The surface we are looking at is a largely helical face of a DUF7344 domain-containing protein from Halobacteria, with hydrophobic side chains in the middle and charged ones around the rim. A 73-residue minibinder covers it. Every structure and outcome here is computed, and none is measured in a lab.

The target's sequence: MTEIRGKIDGQHGPPLDDFFEAMADRHRRHVLYYFREHDEDVASTADLVSFLLEHDSDRPERETVATRLHHVTLPKLADCGLLEYDPRSETVRYRDDHRFEDCIDHSAWTEFQST

The starting binder, our first baseline: SLEDYTREELIRELREVEREMKEAGINVKSEIFERLIDLLESPPKLDSDIIKEPLVPINVARMAVKIRKAERQ

Modelled complex:
């Protein structure tokens, strides 16, 4: 239990600065959008890679997306406290936080509305 | 061009929301804003939609300020 860390908390979820930092990168945002669009808190990394590829207009190679997801994107989201990532099982568990639901949903709407 | 005009406006917005977040007591790293500004100052040959990339973080910053103010009532 990390109650002495800066945001006080005691397991109340990430502070606002960690949330903003997570949302400042497109791939981190798209992972969060995935969990907001699906009813389950758990996903495989393969499902996340497919979702990122589906929404990436730059058309990157799957291996490039997967490598970044495993080594950069998911570790950072876990450090921000927004999800748990188990690289051995390639499984991700989203940590829902009611404070951020509207912001994530609005961001997804804004980002996916433009063609 | 229209894209160049929009880029300068977005850079101003990024600096403004950084200031607003700090005034609201949200401890943000300046490096996050510097990176977003560097993306906007990159050559225009990028394939990505330059306007969409910084718009979302700008809106997220404003919503974070609103959340913090609601917490303080």
């Amino acid at each position: 239990m990390t109650e002495i860390r800066g945001k006080i908390d005691g397991q109340h979820g990430p502070p606002l600065d960690d949330f903003f930092e997570a949302m400042a990168d497109r791939h981190r945002r798209h992972v969060l959008y995935y969990f907001r669009e699906h009813d389950e808190d758990v996903a495989s990394t393969a499902d996340l890679v497919s979702f990122l590829l589906e929404h990436d207009s730059d058309r990157p190679e799957r291996e490039t997306v997967a490598t970044r997801l495993h080594h950069v994107t998911l570790p950072k989201l876990a450090d921000c406290g927004l999800l748990e990532y188990d690289p051995r099982s390639e499984t991700v568990r989203y940590r829902d936080d009611h404070r951020f639901e509207d912001c994530i949903d609005h961001s997804a709407w804004t980002e996916f509305q433009s063609t | 061009s229209l894209e160049d005009y929009t880029r300068e406006e977005l850079i101003r917005e990024l600096r403004e929301v950084e200031r607003e977040m700090k005034e609201a007591g949200i401890n943000v790293k300046s490096e996050i804003f510097e990176r977003l500004i560097d993306l906007l100052e990159s050559p225009p040959k990028l394939d990505s939609d330059i306007i969409k990339e910084p718009l979302v973080p700008i809106n997220v910053a404003r919503m974070a300020v609103k959340i913090r103010k609601a917490e303080r009532q």

The binder surrounds the target's F20 with M21, I32, F33, V60 and A61. Its third helix runs from the target's R29 and E111, past M23 and C103, to L16 and R99. A variant replaces the baseline only if it is predicted to bind better.

We begin with V60->I and A61->G. The binder's V60 rests against the target's F20, M23 and C103, and A61 meets F20. The model labels the pair strongly affinity-reducing. I60 keeps those partners and adds the target's F19, while G61 only grazes F20. Isoleucine may fit awkwardly, or glycine may loosen the helix, but this variant cannot separate the two.

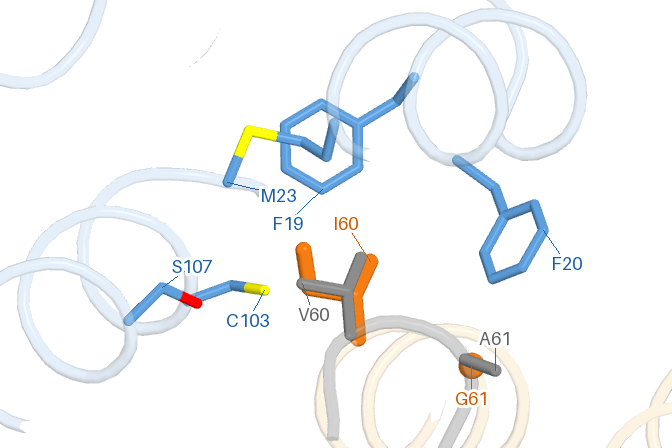
V60->I and A61->G near the target's F19, F20, M23 and C103, with old side chains gray, new ones orange and target residues blue. Each close-up shows one of several predicted models, with close polar atoms joined by dashes; the discussion ignores those that don't recur across predictions.

Next is V56->F, at a valine lying against the target's R29 and E111. The model expects binding to fall sharply. It cannot place this binder with confidence, so we have no new contacts to read. An aromatic ring may simply be too large for the space.

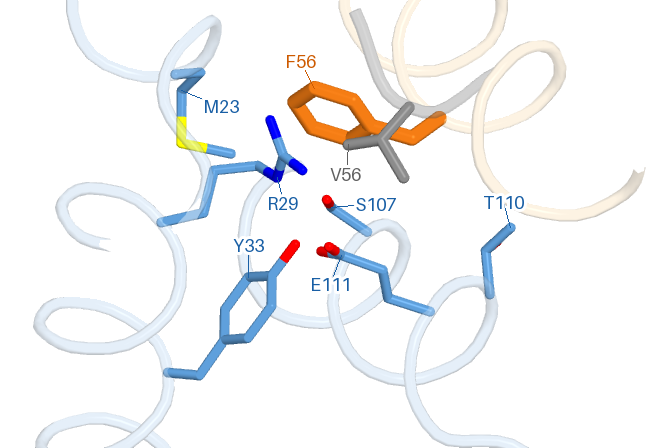
V56->F with the target's R29, Y33, S107, T110 and E111.

Now take V56->T together with I26->L, in a binder loop where the isoleucine touches the target's L16 and D17. These changes may make the binder far less potent than the baseline. Again the docking is uncertain. Both roughly preserve size, and there are no reliable contacts to explain the loss or assign it to either.

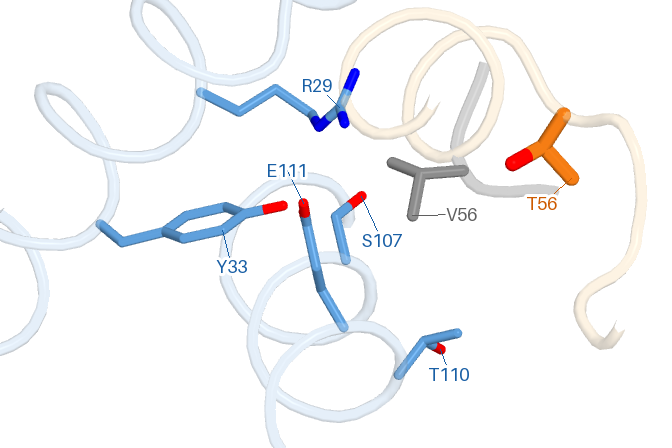
V56->T, laid onto the earlier design's pose, near the target's R29, S107, T110 and E111.

The following variant pairs D47->Y with N59->P. The binder's D47, in a loop, has no lasting partner on the target, and N59 just brushes the target's H106. The prediction is strongly affinity-reducing. Neither new residue holds a contact, and the binder's D49 comes near the target's D58, another negative charge. I suspect the proline, which removes a backbone hydrogen bond within the third helix, although it is not tested alone.

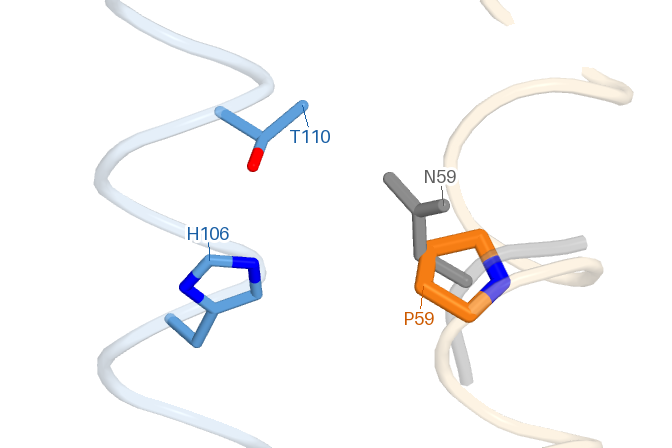
N59->P beside the target's H106 and T110.

E71->D shortens a binder glutamate that forms a salt bridge with the target's R99. The model expects a steep drop in binding. The bridge disappears, and so does the contact between the binder's V56 and the target's E111. Aspartate has the same charge but one less carbon, so it probably cannot reach in this pose.

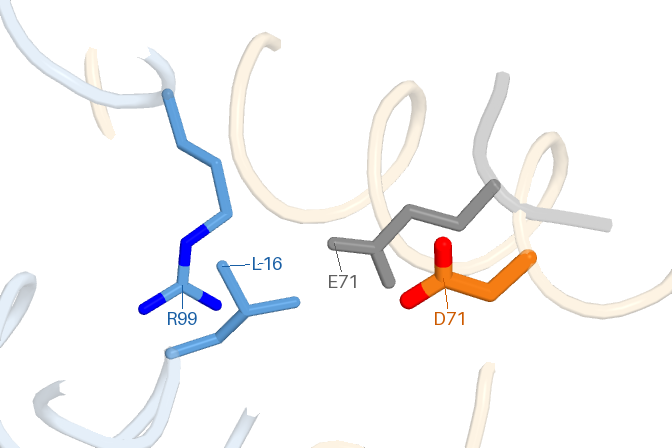
E71->D with the target's L16 and R99.

In the second helix we try I32->W, where the isoleucine leans on the target's F20 and E21. This may leave the binder much less potent. Tryptophan touches the target's F20, M23 and A24, and some contacts form elsewhere, but the binder's K29 loses its salt bridge to E21 and I26 lets go of D17. The big ring plausibly pushes the neighboring loop out of position.

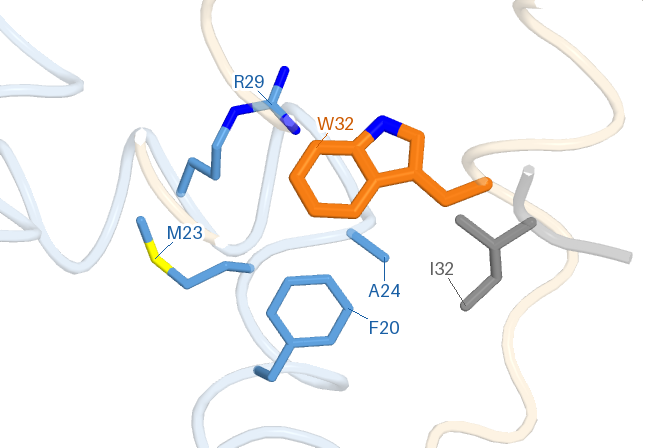
I32->W, with the old binder laid onto the new pose, near the target's F20, M23, A24 and R29.

Then comes P57->I, at a third-helix proline that only skims the target's F20, M23, A24 and R29. The model calls this affinity-enhancing. Isoleucine settles against F20 and A24. The binder's I32 shifts from the target's E21 to A24, and K52 and E53 lean on the target's E111 and R29, although A61 slips off F20. The longer hydrophobic side chain likely fills space that proline left open, and restoring a backbone NH may help the helix. This variant becomes the baseline.

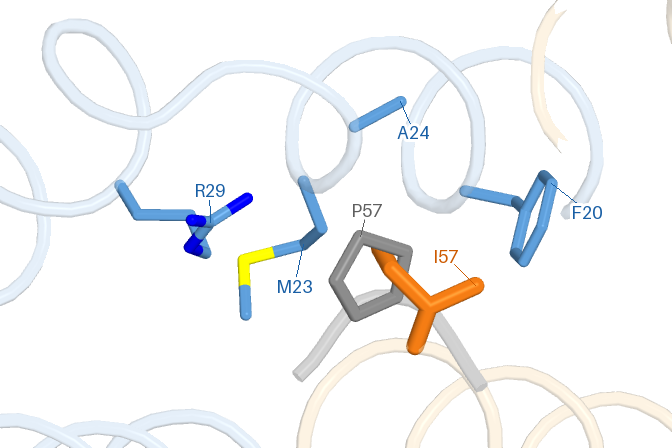
P57->I among the target's F20, M23, A24 and R29.

On that baseline we make M63->P, replacing a methionine that touches the target's F19 and C103. Binding is expected to fall a long way. Proline makes no lasting contact, and the binder's V56 loses the target's S107. We have probably both removed useful hydrophobic surface and distorted the main binding helix.

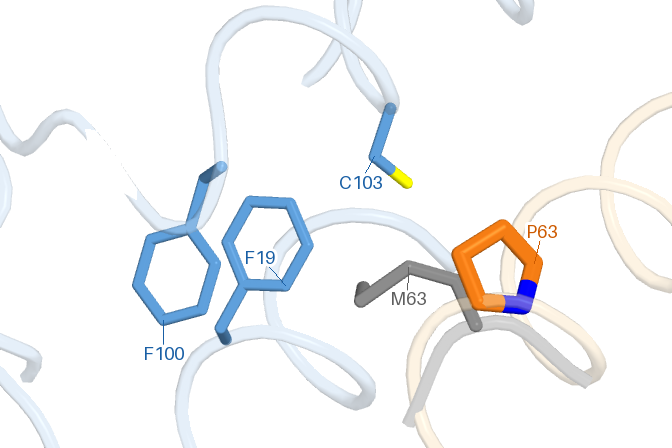
M63->P near the target's F19, F100 and C103.

Now consider P43->L with V60->L. The binder's P43 sits in a loop with no regular target contact, while V60 meets the target's F20, M23 and C103. Together they may make the binder more potent. L43 stays free of the target, and L60 keeps the same partners. The binder's A61 regains F20 as I57 loses it, and M63 gains the target's D102 and H106. Leucine suits a helix better than valine and may fill this site more snugly, though we cannot divide the credit. Both changes join P57->I in the baseline.

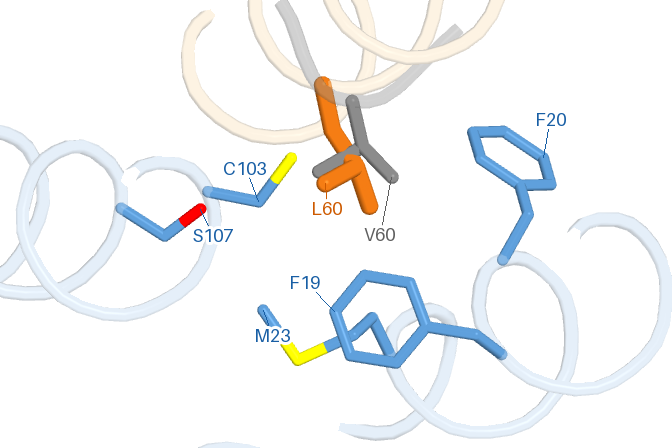
V60->L with the target's F19, F20, M23, C103 and S107.

Next we combine P54->A with V56->T. The binder's P54 has no firm partner, and V56 now touches the target's R29, S107, T110 and E111. The predicted effect is affinity-neutral, so the baseline stays. A54 makes no steady contact either, and T56 keeps only R29. Threonine has nearly the shape of valine, which may be enough on this baseline, even with fewer contacts.

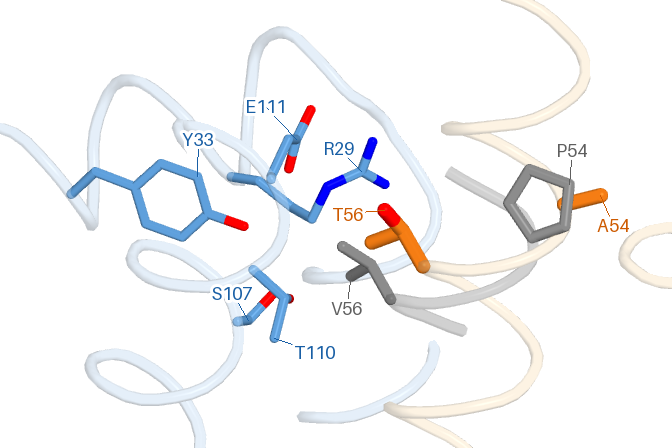
V56->T and P54->A, with the target's R29, S107, T110 and E111.

V56->T returns with N59->L, so we alter that same valine and the asparagine that grazes the target's H106. The model expects binding to hold. T56 touches the target's R29 and S107, and L59 lies against H106. Threonine again seems tolerable, though the pair offers no reason to adopt it.

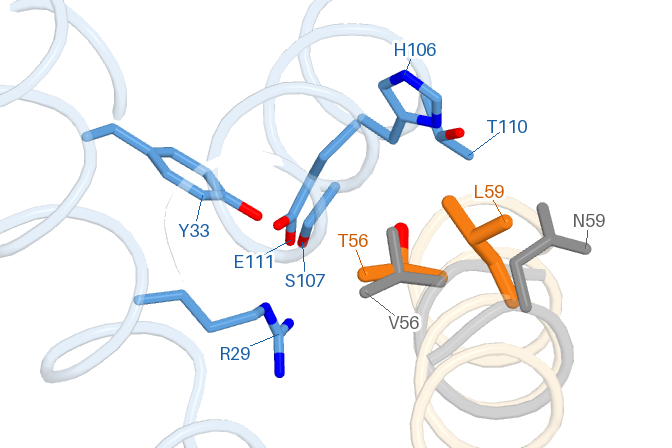
V56->T and N59->L near the target's R29, H106, S107 and T110.

Here are S48->E and A61->G. The binder's S48 hydrogen-bonds to the target's terminal T115, and A61 touches F20. The variant may be about as potent as the baseline. E48 finds no lasting partner, and G61 hardly reaches F20, so both contacts appear dispensable. That casts some suspicion on V60->I in our first variant, although the baseline was different then.

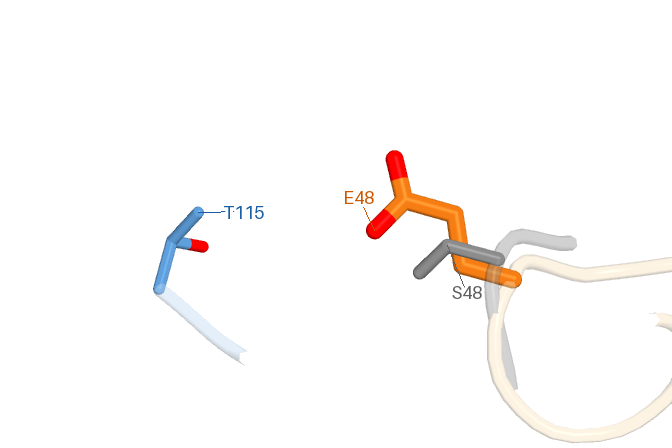
S48->E beside the target's T115.

We turn to I32->M with V56->D. The binder's I32 touches the target's F20 and A24, and V56 sits among R29, S107, T110 and E111. The model marks the pair strongly affinity-reducing. M32 keeps only F20, and the binder's F33 loses that ring. D56 forms a salt bridge with the target's R29 but also lies near the negative E111. Repulsion and the cost of shedding water may outweigh the bridge, though the methionine could also be responsible.

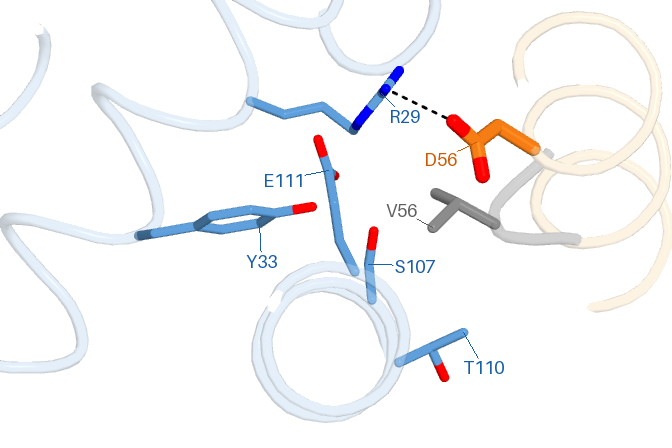
V56->D with the target's R29, S107, T110 and E111.

Now N59->L comes alone, replacing the asparagine at the fringe of the target's H106. Binding is expected to stay level. Leucine makes fuller contact with H106, and the binder's L60 picks up the target's S107. Added contact at this edge apparently buys little, and the change is not kept.

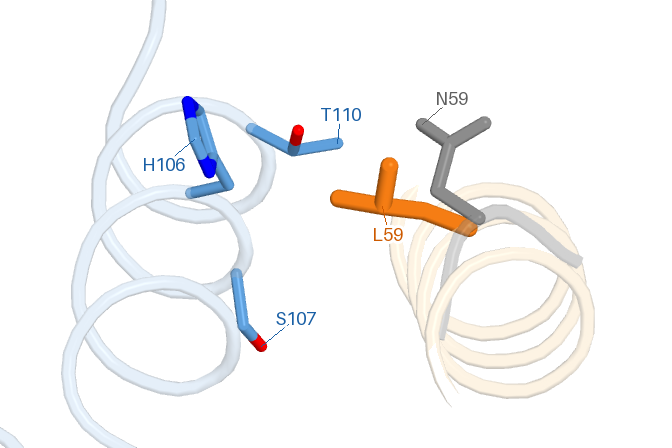
N59->L near the target's H106, S107 and T110.

Then we pair I26->L with A61->G, at binder residues touching the target's L16 and D17, and its F20, respectively. This may leave potency much as it is. L26 keeps both partners, and the binder's I57 returns to F20 as G61 draws away. Leucine seems an adequate substitute here. Since I26->L and V56->T are each tolerated on this baseline, their earlier predicted loss may reflect their combination or a less forgiving starting design.

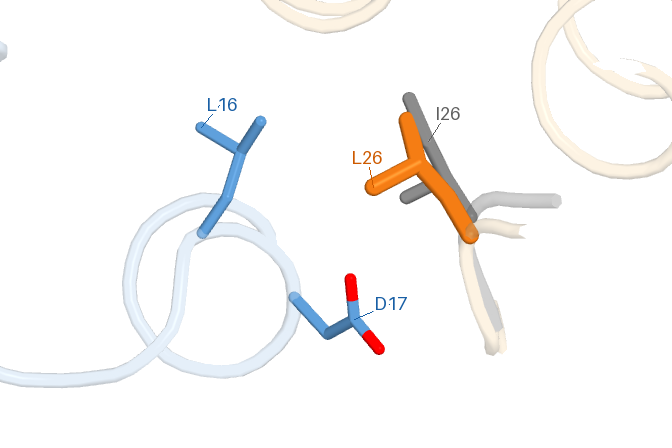
I26->L with the target's L16 and D17.

L60->P changes the binder leucine that touches the target's F20, M23 and C103. The model's verdict is strongly affinity-reducing. Proline keeps M23 and C103 but loses F20, and the binder's M63 comes away from the target's D102 and H106. A shorter side chain and a disturbed helix are both likely contributors.

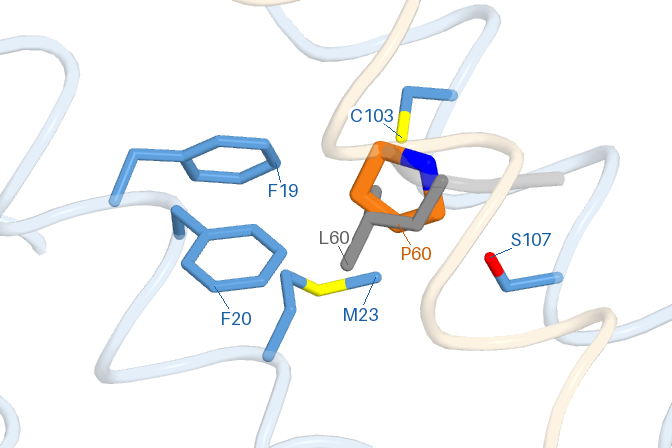
L60->P among the target's F19, F20, M23 and C103.

The best design overall therefore carries P43->L, P57->I and V60->L. It is predicted to bind far better than the start, with a confidently modelled interface.

Its sequence: SLEDYTREELIRELREVEREMKEAGINVKSEIFERLIDLLESLPKLDSDIIKEPLVIINLARMAVKIRKAERQ

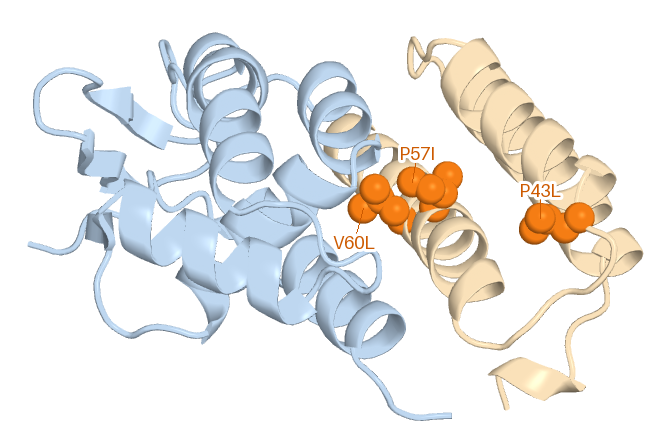
The whole final complex, with the target pale blue, the binder pale orange and the side chains that differ from the start as orange spheres.

So what does this target want? The predictions favor a hydrophobic cover over its F20, M23, A24 and C103, built on an unbroken third helix. On the binder, that means isoleucine at 57, leucine at 60 (tested only alongside L43) and methionine at 63, with M21, I32 and F33 around the target's F20. Position 56 favors something compact and uncharged, valine or, in the improved design, threonine. Position 26 there takes isoleucine or leucine against the target's L16.

Around the rim, the final model pairs the binder's K29, E53 and R68 with the target's E21, R29 and D17. At binder position 71, the predictions on the starting design favor glutamate over aspartate, although its bridge to the target's R99 is absent from the final model. Binder positions 48, 54 and 61 look more forgiving, and 59 accepts leucine.

The predictions argue against large aromatic rings at binder positions 32 and 56, and against proline at 60 or 63. Proline at 59, aspartate at 56, methionine at 32 and isoleucine at 60 are also suspect, though each appears only with another change. Throughout, the predictions favor side chains that fit without displacing their neighbors, and an extra contact alone is no promise of tighter binding.